The starting design is a 70-residue minibinder modelled against a glutamine amidotransferase from Dasania marina. Its structures and all outcomes below come from computation, and none has been checked by experiment.

Target sequence: MKPILIIRTGSSYDDLPALCARRGDEVQWFCDAMGCTVEQVVTAKVYQGESLPAVDSVRAVIVTGSVDMVSAQLPWSEASAQWLAQAVAENVPVLGVCFGHQLLAHALGGVVAANPNGAEYGTVTVQQNNNACDDVLLSQLPQQLQMQAAHAESVLALPVGAICLAANAHDANHIFRHGQHAWGVQFHPEYDVEIMQDIYDEEGEHLQEVGLDVAKLRATTEDSSHGQQLLKAFYDYVSQ

Starting design: QELFRYFLENAESPEELAEKLRRRFPDSNEFQIEFLVKIYEQLLQARDDPDAFEEQLKIFAAILEHLEEQ

Predicted structure:
Amino acid sequence: MKPILIIRTGSSYDDLPALCARRGDEVQWFCDAMGCTVEQVVTAKVYQGESLPAVDSVRAVIVTGSVDMVSAQLPWSEASAQWLAQAVAENVPVLGVCFGHQLLAHALGGVVAANPNGAEYGTVTVQQNNNACDDVLLSQLPQQLQMQAAHAESVLALPVGAICLAANAHDANHIFRHGQHAWGVQFHPEYDVEIMQDIYDEEGEHLQEVGLDVAKLRATTEDSSHGQQLLKAFYDYVSQ
Amino acid sequence: QELFRYFLENAESPEELAEKLRRRFPDSNEFQIEFLVKIYEQLLQARDDPDAFEEQLKIFAAILEHLEEQ
């Protein structure tokens, strides 16, 4: 069976080194949530100039988050967007996460920029809409989702051919799908409370400077199984 | 014609803009309308900063263009 590709757009070791020394990096976090081993996936560190494999050599793609911005249109980001557009055109399943959600929308012609409501951090509620009721992933999940969020940019307008599957008051396009198998999720389904608290430890001063109440975020961030359920559903779908 | 120019020239408040947007794009969800209204408010706040104003205007216009194409 062809491997799942994880397109790496950054490194949690750079941002959260002590946590990663205990728990591995984001590749380990995705694999744990999917219920597979890191030896069952292939990775490409596109942010460091590694080449992407042929689209027909992988069975599915996950695109990870980044501290970089999609709107900056860095050369590796734009090259990855072109690859993603090809993967979608060839019906390869895609799950874009946070930066990857935005990059996927951008690759398909959507609009990505700073969220006009500001940054969204913490455990947030995301509400599925009527379009999600027949979706192969979201129909397996509760209609009201609890997810971990950490982002400043958003998909402000979906590309042609995409439908919104879930939103909240902060982000109108929290989950979208293009076609049958290309999903973007703005939240981090691979995060848990330990990861979020470590982010507050490392970024708390910056988050305060941009107007977030970090003490409240620490107090109200709580675990949910919904991110893990989403990643498991994706893994099962692409492993059939 | 630039669709953004119509909305900017014919709305005198965020509330009026929201009403005009709902009428023009009845199939858009309310969160998307709220995004556009918020960007309009940011345009008003940036009117004395030409670079910030131009950036917000490009975003506003791009969103409207994508809504028109859908």

Residues numbered up to 70 are the binder's, and those above 100 are the target's. On binder helix 3, F31 lies against A167, N168, A169 and A172, while Q32 hydrogen-bonds to the L156 backbone. F35, K38, I39 and Q42 gather around the target's P116 loop. On helix 4, I59 meets A113, I63 covers L156 and A157, and H66 rests on V111 and bonds to the G109 backbone. Q70 bonds to the L158 backbone.

Each step alters the current lead, initially the starting design, and is compared with it.

## Step 1: positions 31, 32 and 38

Problem: Do F31L, Q32M and K38G weaken predicted binding?

Solution: Yes, greatly, and they are dropped. No reliable pose emerges. Leucine is smaller than the ring it replaces, methionine cannot repeat Q32's hydrogen bond, and glycine leaves no side chain against P116 and may loosen the helix. Any of these could contribute.

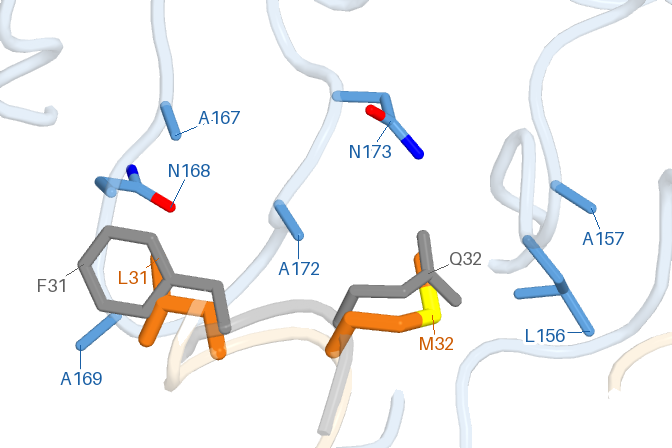
F31L and Q32M near target L156 and A167–A169, with old side chains gray, new ones orange and target residues blue. These views use one predicted model apiece and draw its polar contacts as dashes; the text follows the consensus of the predictions, so the two can differ.

## Step 2: positions 31 and 70

Problem: Is predicted binding increased, decreased or unchanged by F31I with Q70M?

Solution: Decreased, so the start remains the lead. I31 keeps N168 and A172 but loses A167 and A169. M70 gives up the bond to L158, and Q42 no longer nestles against P116. Both ends of the interface thin out, which may explain the decline.

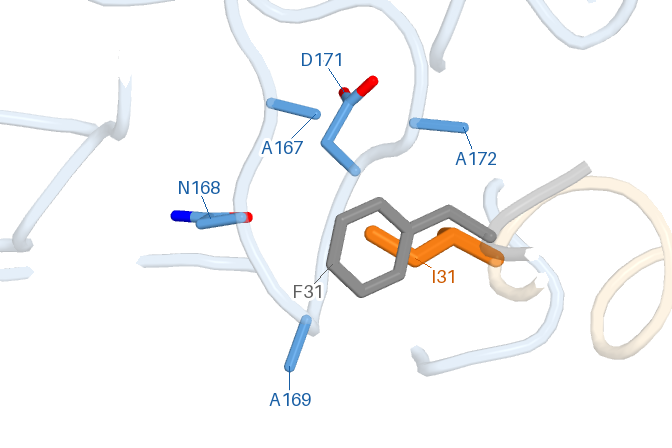
F31I beside target A167–A169 and A172.

## Step 3: positions 42, 59 and 62

Problem: Should the combination Q42V, I59M and A62S be avoided?

Solution: Yes, predicted binding drops sharply. The variant cannot be placed with confidence. Valine cannot make Q42's bond to the P116 backbone, methionine is more flexible beside A113, and serine brings a hydroxyl near nonpolar V111. Their separate effects are unknown.

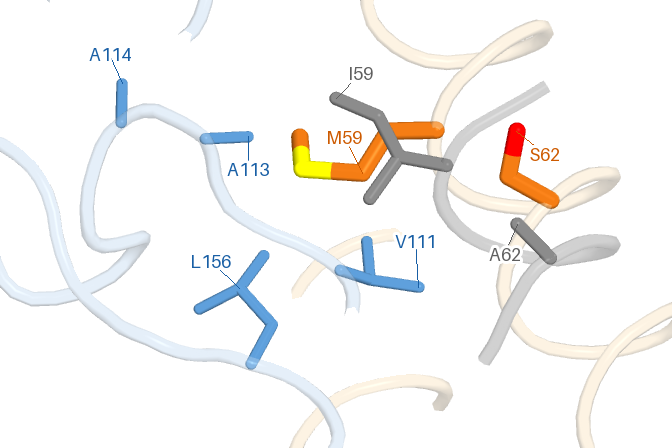
I59M and A62S near target V111 and A113.

## Step 4: positions 31, 39 and 59

Problem: Following F31M, I39V and I59L, how does the binder compare with the current lead?

Solution: It is predicted to bind far worse and is set aside. M31 loses A169, and the shorter V39 only grazes P116, although L59 keeps A113 and adds L156. Poorer coverage of the target's loops may matter, but these modest shifts hardly explain so large a fall.

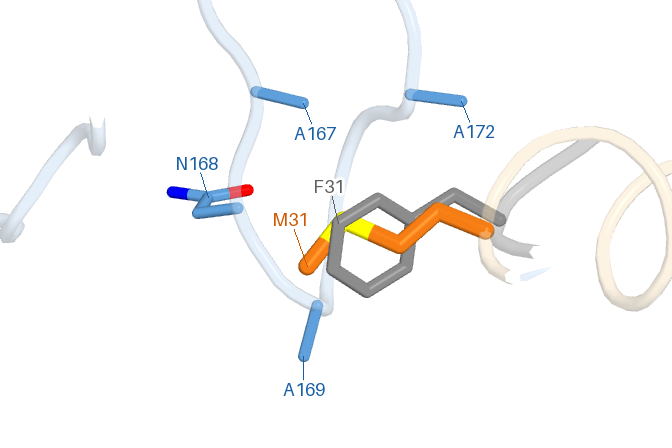
F31M beside target A167–A169 and A172.

## Step 5: positions 63 and 70

Problem: Does the I63L, Q70M variant hold the target more tightly?

Solution: Seemingly not; its modelled grip loosens greatly, and the lead stands. No dependable pose is found. Leucine branches differently from isoleucine and may fit poorly over L156 and A157, while methionine again lacks Q70's bonding amide.

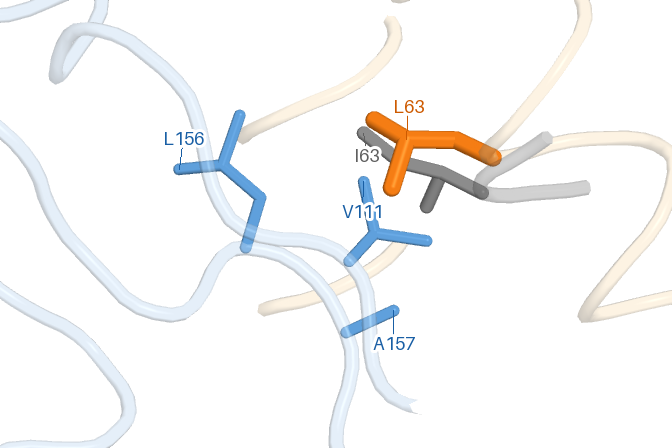
I63L near target V111, L156 and A157.

## Step 6: positions 22, 29 and 31

Problem: Do R22Q, N29D and F31L weaken predicted binding?

Solution: Yes, they do, and they are not kept. Position 22 stays off the interface, D29 loses a faint touch on A172, and L31 retains only A172 from the ring's patch. Lost coverage or the more negative charge could be responsible.

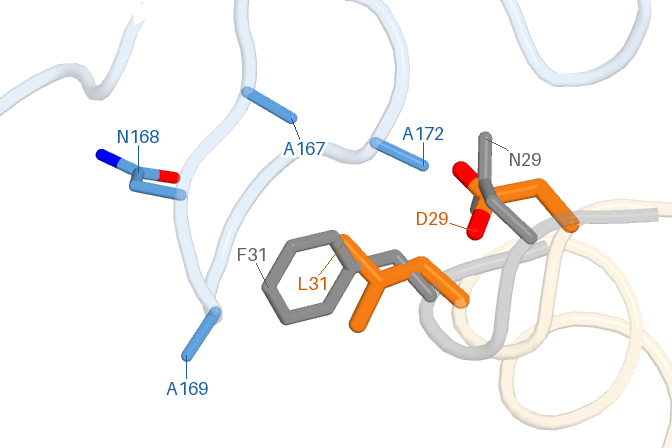
F31L and N29D near target A167–A169 and A172.

## Step 7: positions 35 and 63

Problem: Do F35M and I63V increase, decrease or leave unchanged the predicted binding?

Solution: They increase it, and this variant becomes the lead. M35 keeps P116, L156 and A172 while releasing N115 and D171. V63 keeps L156 but leaves A157. Contact shrinks, so perhaps the gain lies in fit, with flexible methionine and compact valine letting the helices settle more comfortably.

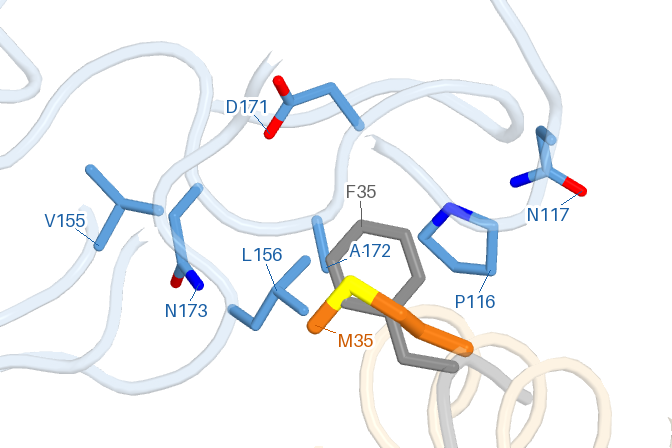
F35M among target P116, L156 and A172.

## Step 8: positions 4, 31 and 66

Problem: Should F4Y, F31L and H66V together be avoided?

Solution: No, they boost predicted binding, and all are carried forward. Y4 lies away from the target, and L31 again touches only A172. V66 gives up histidine's bond to G109 but stays on V111 and A157, a nonpolar surface suited to valine. Meanwhile V63 gains both those residues, and K38 bonds to N117, suggesting closer seating. F31L also appeared in weaker variants, so its own effect is unclear.

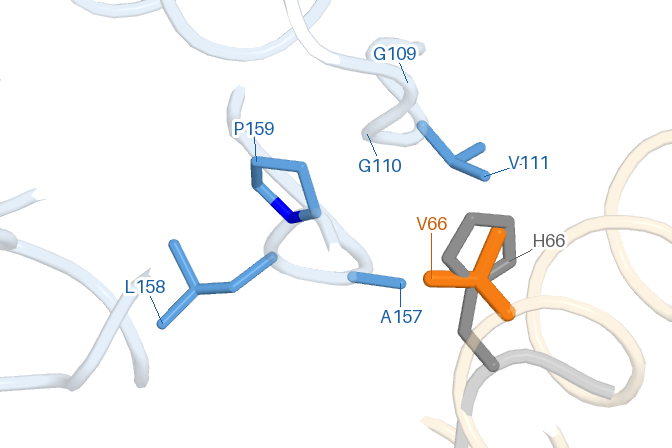
H66V beside target G109, V111 and A157.

## Step 9: positions 36, 50 and 62

Problem: Following L36T, P50G and A62R, how does the binder compare with the current lead?

Solution: It is predicted to bind better and takes over as lead. Positions 36 and 50 make no lasting target contact before or after. R62 keeps alanine's contact with V111, and its long side chain bonds to the G109 backbone, the partner H66 once held. That bond is a plausible cause, though the other substitutions could act through the fold.

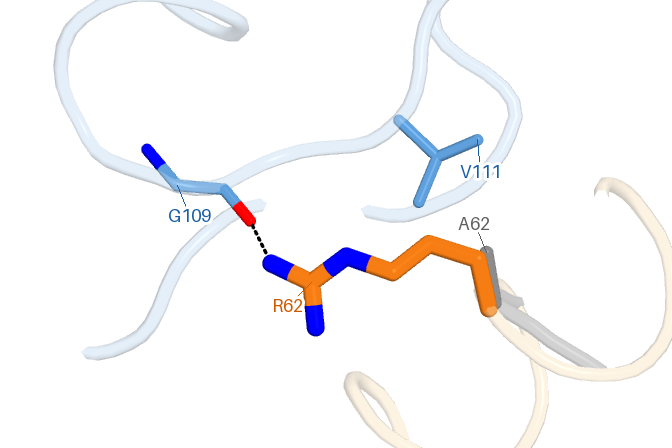
A62R beside target G109 and V111.

## Step 10: positions 38, 62 and 63

Problem: Does the K38E, R62A, V63I variant hold the target more tightly?

Solution: Seemingly not; its modelled grip is much looser, so it is discarded. E38 still touches P116 but loses N117, and A62 keeps V111 but loses the G109 bond. I63 meets the same residues as valine. The missing hydrogen bonds, or the loss of positive charge against an acidic target, may explain the drop.

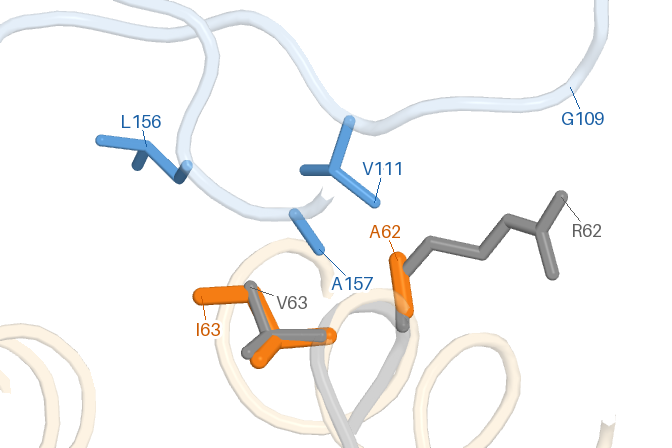
V63I and R62A near target G109, V111, L156 and A157.

## Step 11: positions 31, 38 and 63

Problem: Do L31A, K38S and V63F weaken predicted binding?

Solution: Yes, severely, and the lead stays. The pose becomes uncertain. Alanine and serine are probably too short to reach A172 and N117 respectively, while phenylalanine may crowd valine's place among V111, L156 and A157.

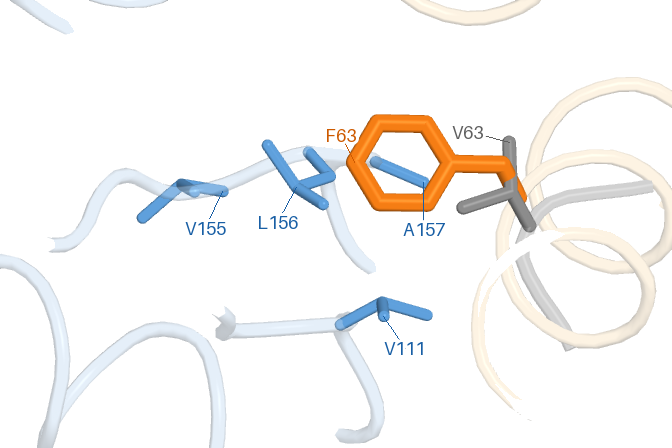
V63F, laid onto the earlier design's pose, near target V111, L156 and A157.

## Step 12: positions 66 and 69

Problem: Is predicted binding increased, decreased or unchanged by V66A with E69Y?

Solution: Essentially unchanged, so neither is adopted. A66 only brushes V111, A157 and L158, and Y69 skims V160 as glutamate did. R62 loses its G109 bond while Q32 gains one to N173, changes that may offset each other.

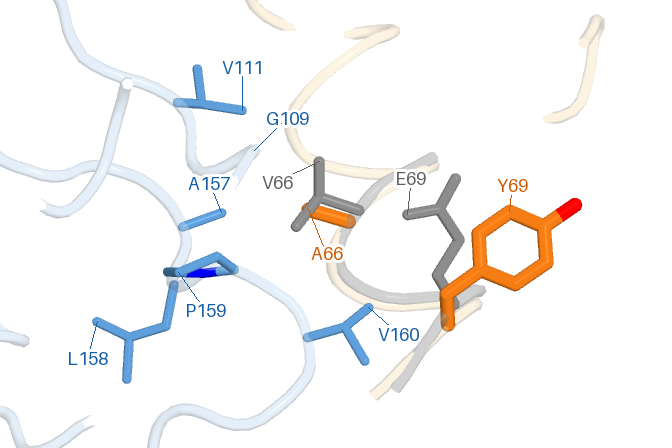
V66A and E69Y near target V111, A157 and V160.

## Step 13: positions 62, 63 and 69

Problem: Should the combination R62N, V63D and E69G be avoided?

Solution: Yes, predicted binding falls steeply. No trustworthy placement results. Aspartate would bury a charge against nonpolar V111, L156 and A157, a likely penalty. Asparagine also lacks arginine's reach toward G109, and glycine may fray the helix end.

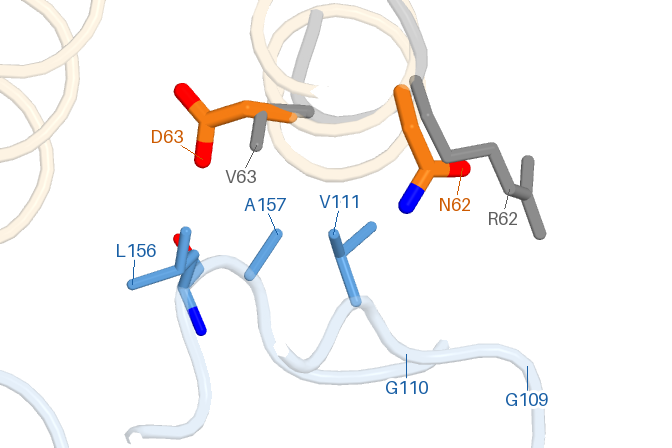
R62N and V63D, laid onto the earlier design's pose, near target G109, V111 and L156.

## Step 14: positions 31, 32 and 38

Problem: Following L31F, Q32L and K38N, how does the binder compare with the current lead?

Solution: It is predicted to bind far worse and goes no further. Its position on the target is unresolved. Leucine cannot make Q32's bond to L156, and asparagine may fall short of N117. The original ring at 31 does not make up for these changes.

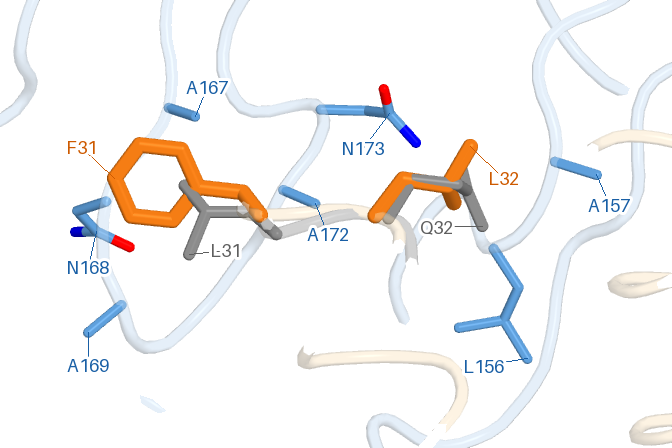
L31F and Q32L near target L156, A167–A169 and A172.

## Step 15: positions 34 and 69

Problem: Does the E34D, E69Q variant hold the target more tightly?

Solution: Seemingly not; its modelled grip stays similar, and the lead is retained. Position 34 has no lasting target contact in either form, and Q69 grazes V160 much as glutamate does. Both appear peripheral.

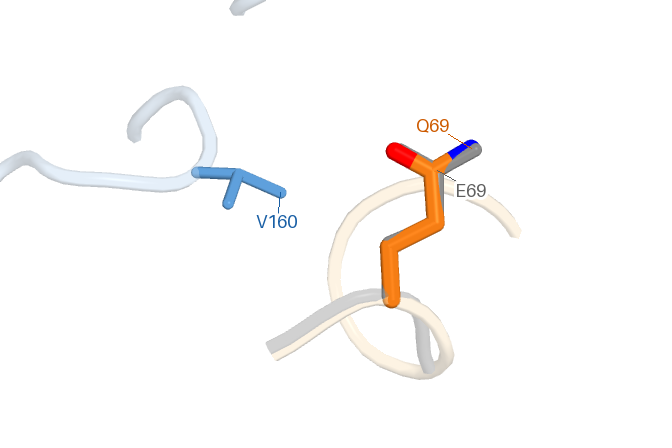
E69Q beside target V160.

## Step 16: positions 35, 66 and 69

Problem: Do M35L, V66Q and E69D weaken predicted binding?

Solution: Yes, they do, and they are left out. L35 keeps methionine's partners, and D69 leaves V160. Q66 trades V111 and A157 for hydrogen bonds to the L158 backbone and N173. Helix 3 appears to shift: L31 moves from A172 to A167 and N168, Q32 bonds to A172 instead of L156, and K38 sits less snugly against N117. The new bonds apparently fail to repay the lost packing.

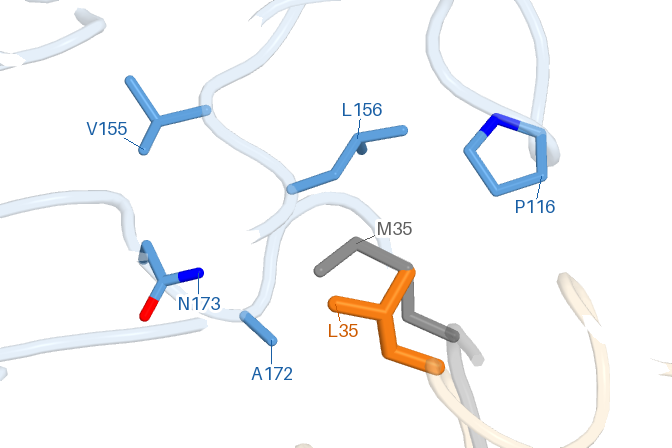
M35L among target P116, L156 and A172.

## The resulting design

The best design comes from step 9 and is predicted to bind far better than the start, with a confidently modelled interface. It carries F4Y, F31L, F35M, L36T, P50G, A62R, I63V and H66V.

Final design: QELYRYFLENAESPEELAEKLRRRFPDSNELQIEMTVKIYEQLLQARDDGDAFEEQLKIFARVLEVLEEQ

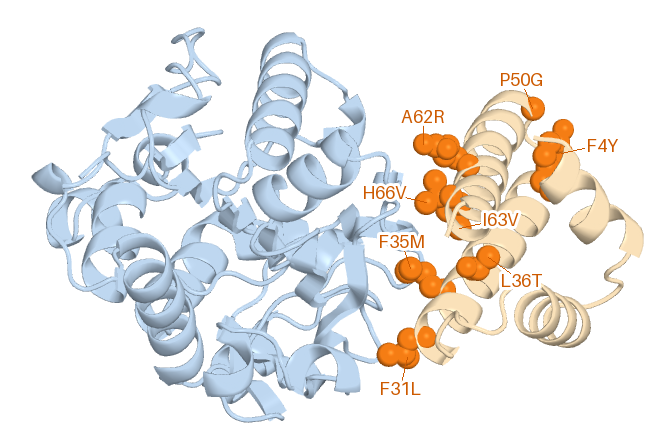
The final complex, with the target pale blue, the binder pale orange and side chains that differ from the start as orange spheres.

## What this target wants

Because substitutions came in groups, each positional preference is an inference. The predictions favor modest nonpolar side chains at the center: M35 against target P116, L156 and A172, and V63 and V66 over V111 and A157. Around them, I39 covers P116 and L156, Q42 meets P116, I59 meets A113, and L31 suffices at A172.

At the rim, they favor long polar side chains that reach hydrogen-bond partners: Q32 to the L156 backbone, K38 to N117, R62 to the G109 backbone and Q70 to the L158 backbone. Positions 34 and 69 seem tolerant, and alanine may be acceptable at 66.

The predictions disfavor variants with bulk or charge at 63, nonpolar replacements at 32 or 70, short or acidic residues at 38, or glutamine at 66. A close fit over the target's nonpolar strands seems to count for more than added contact.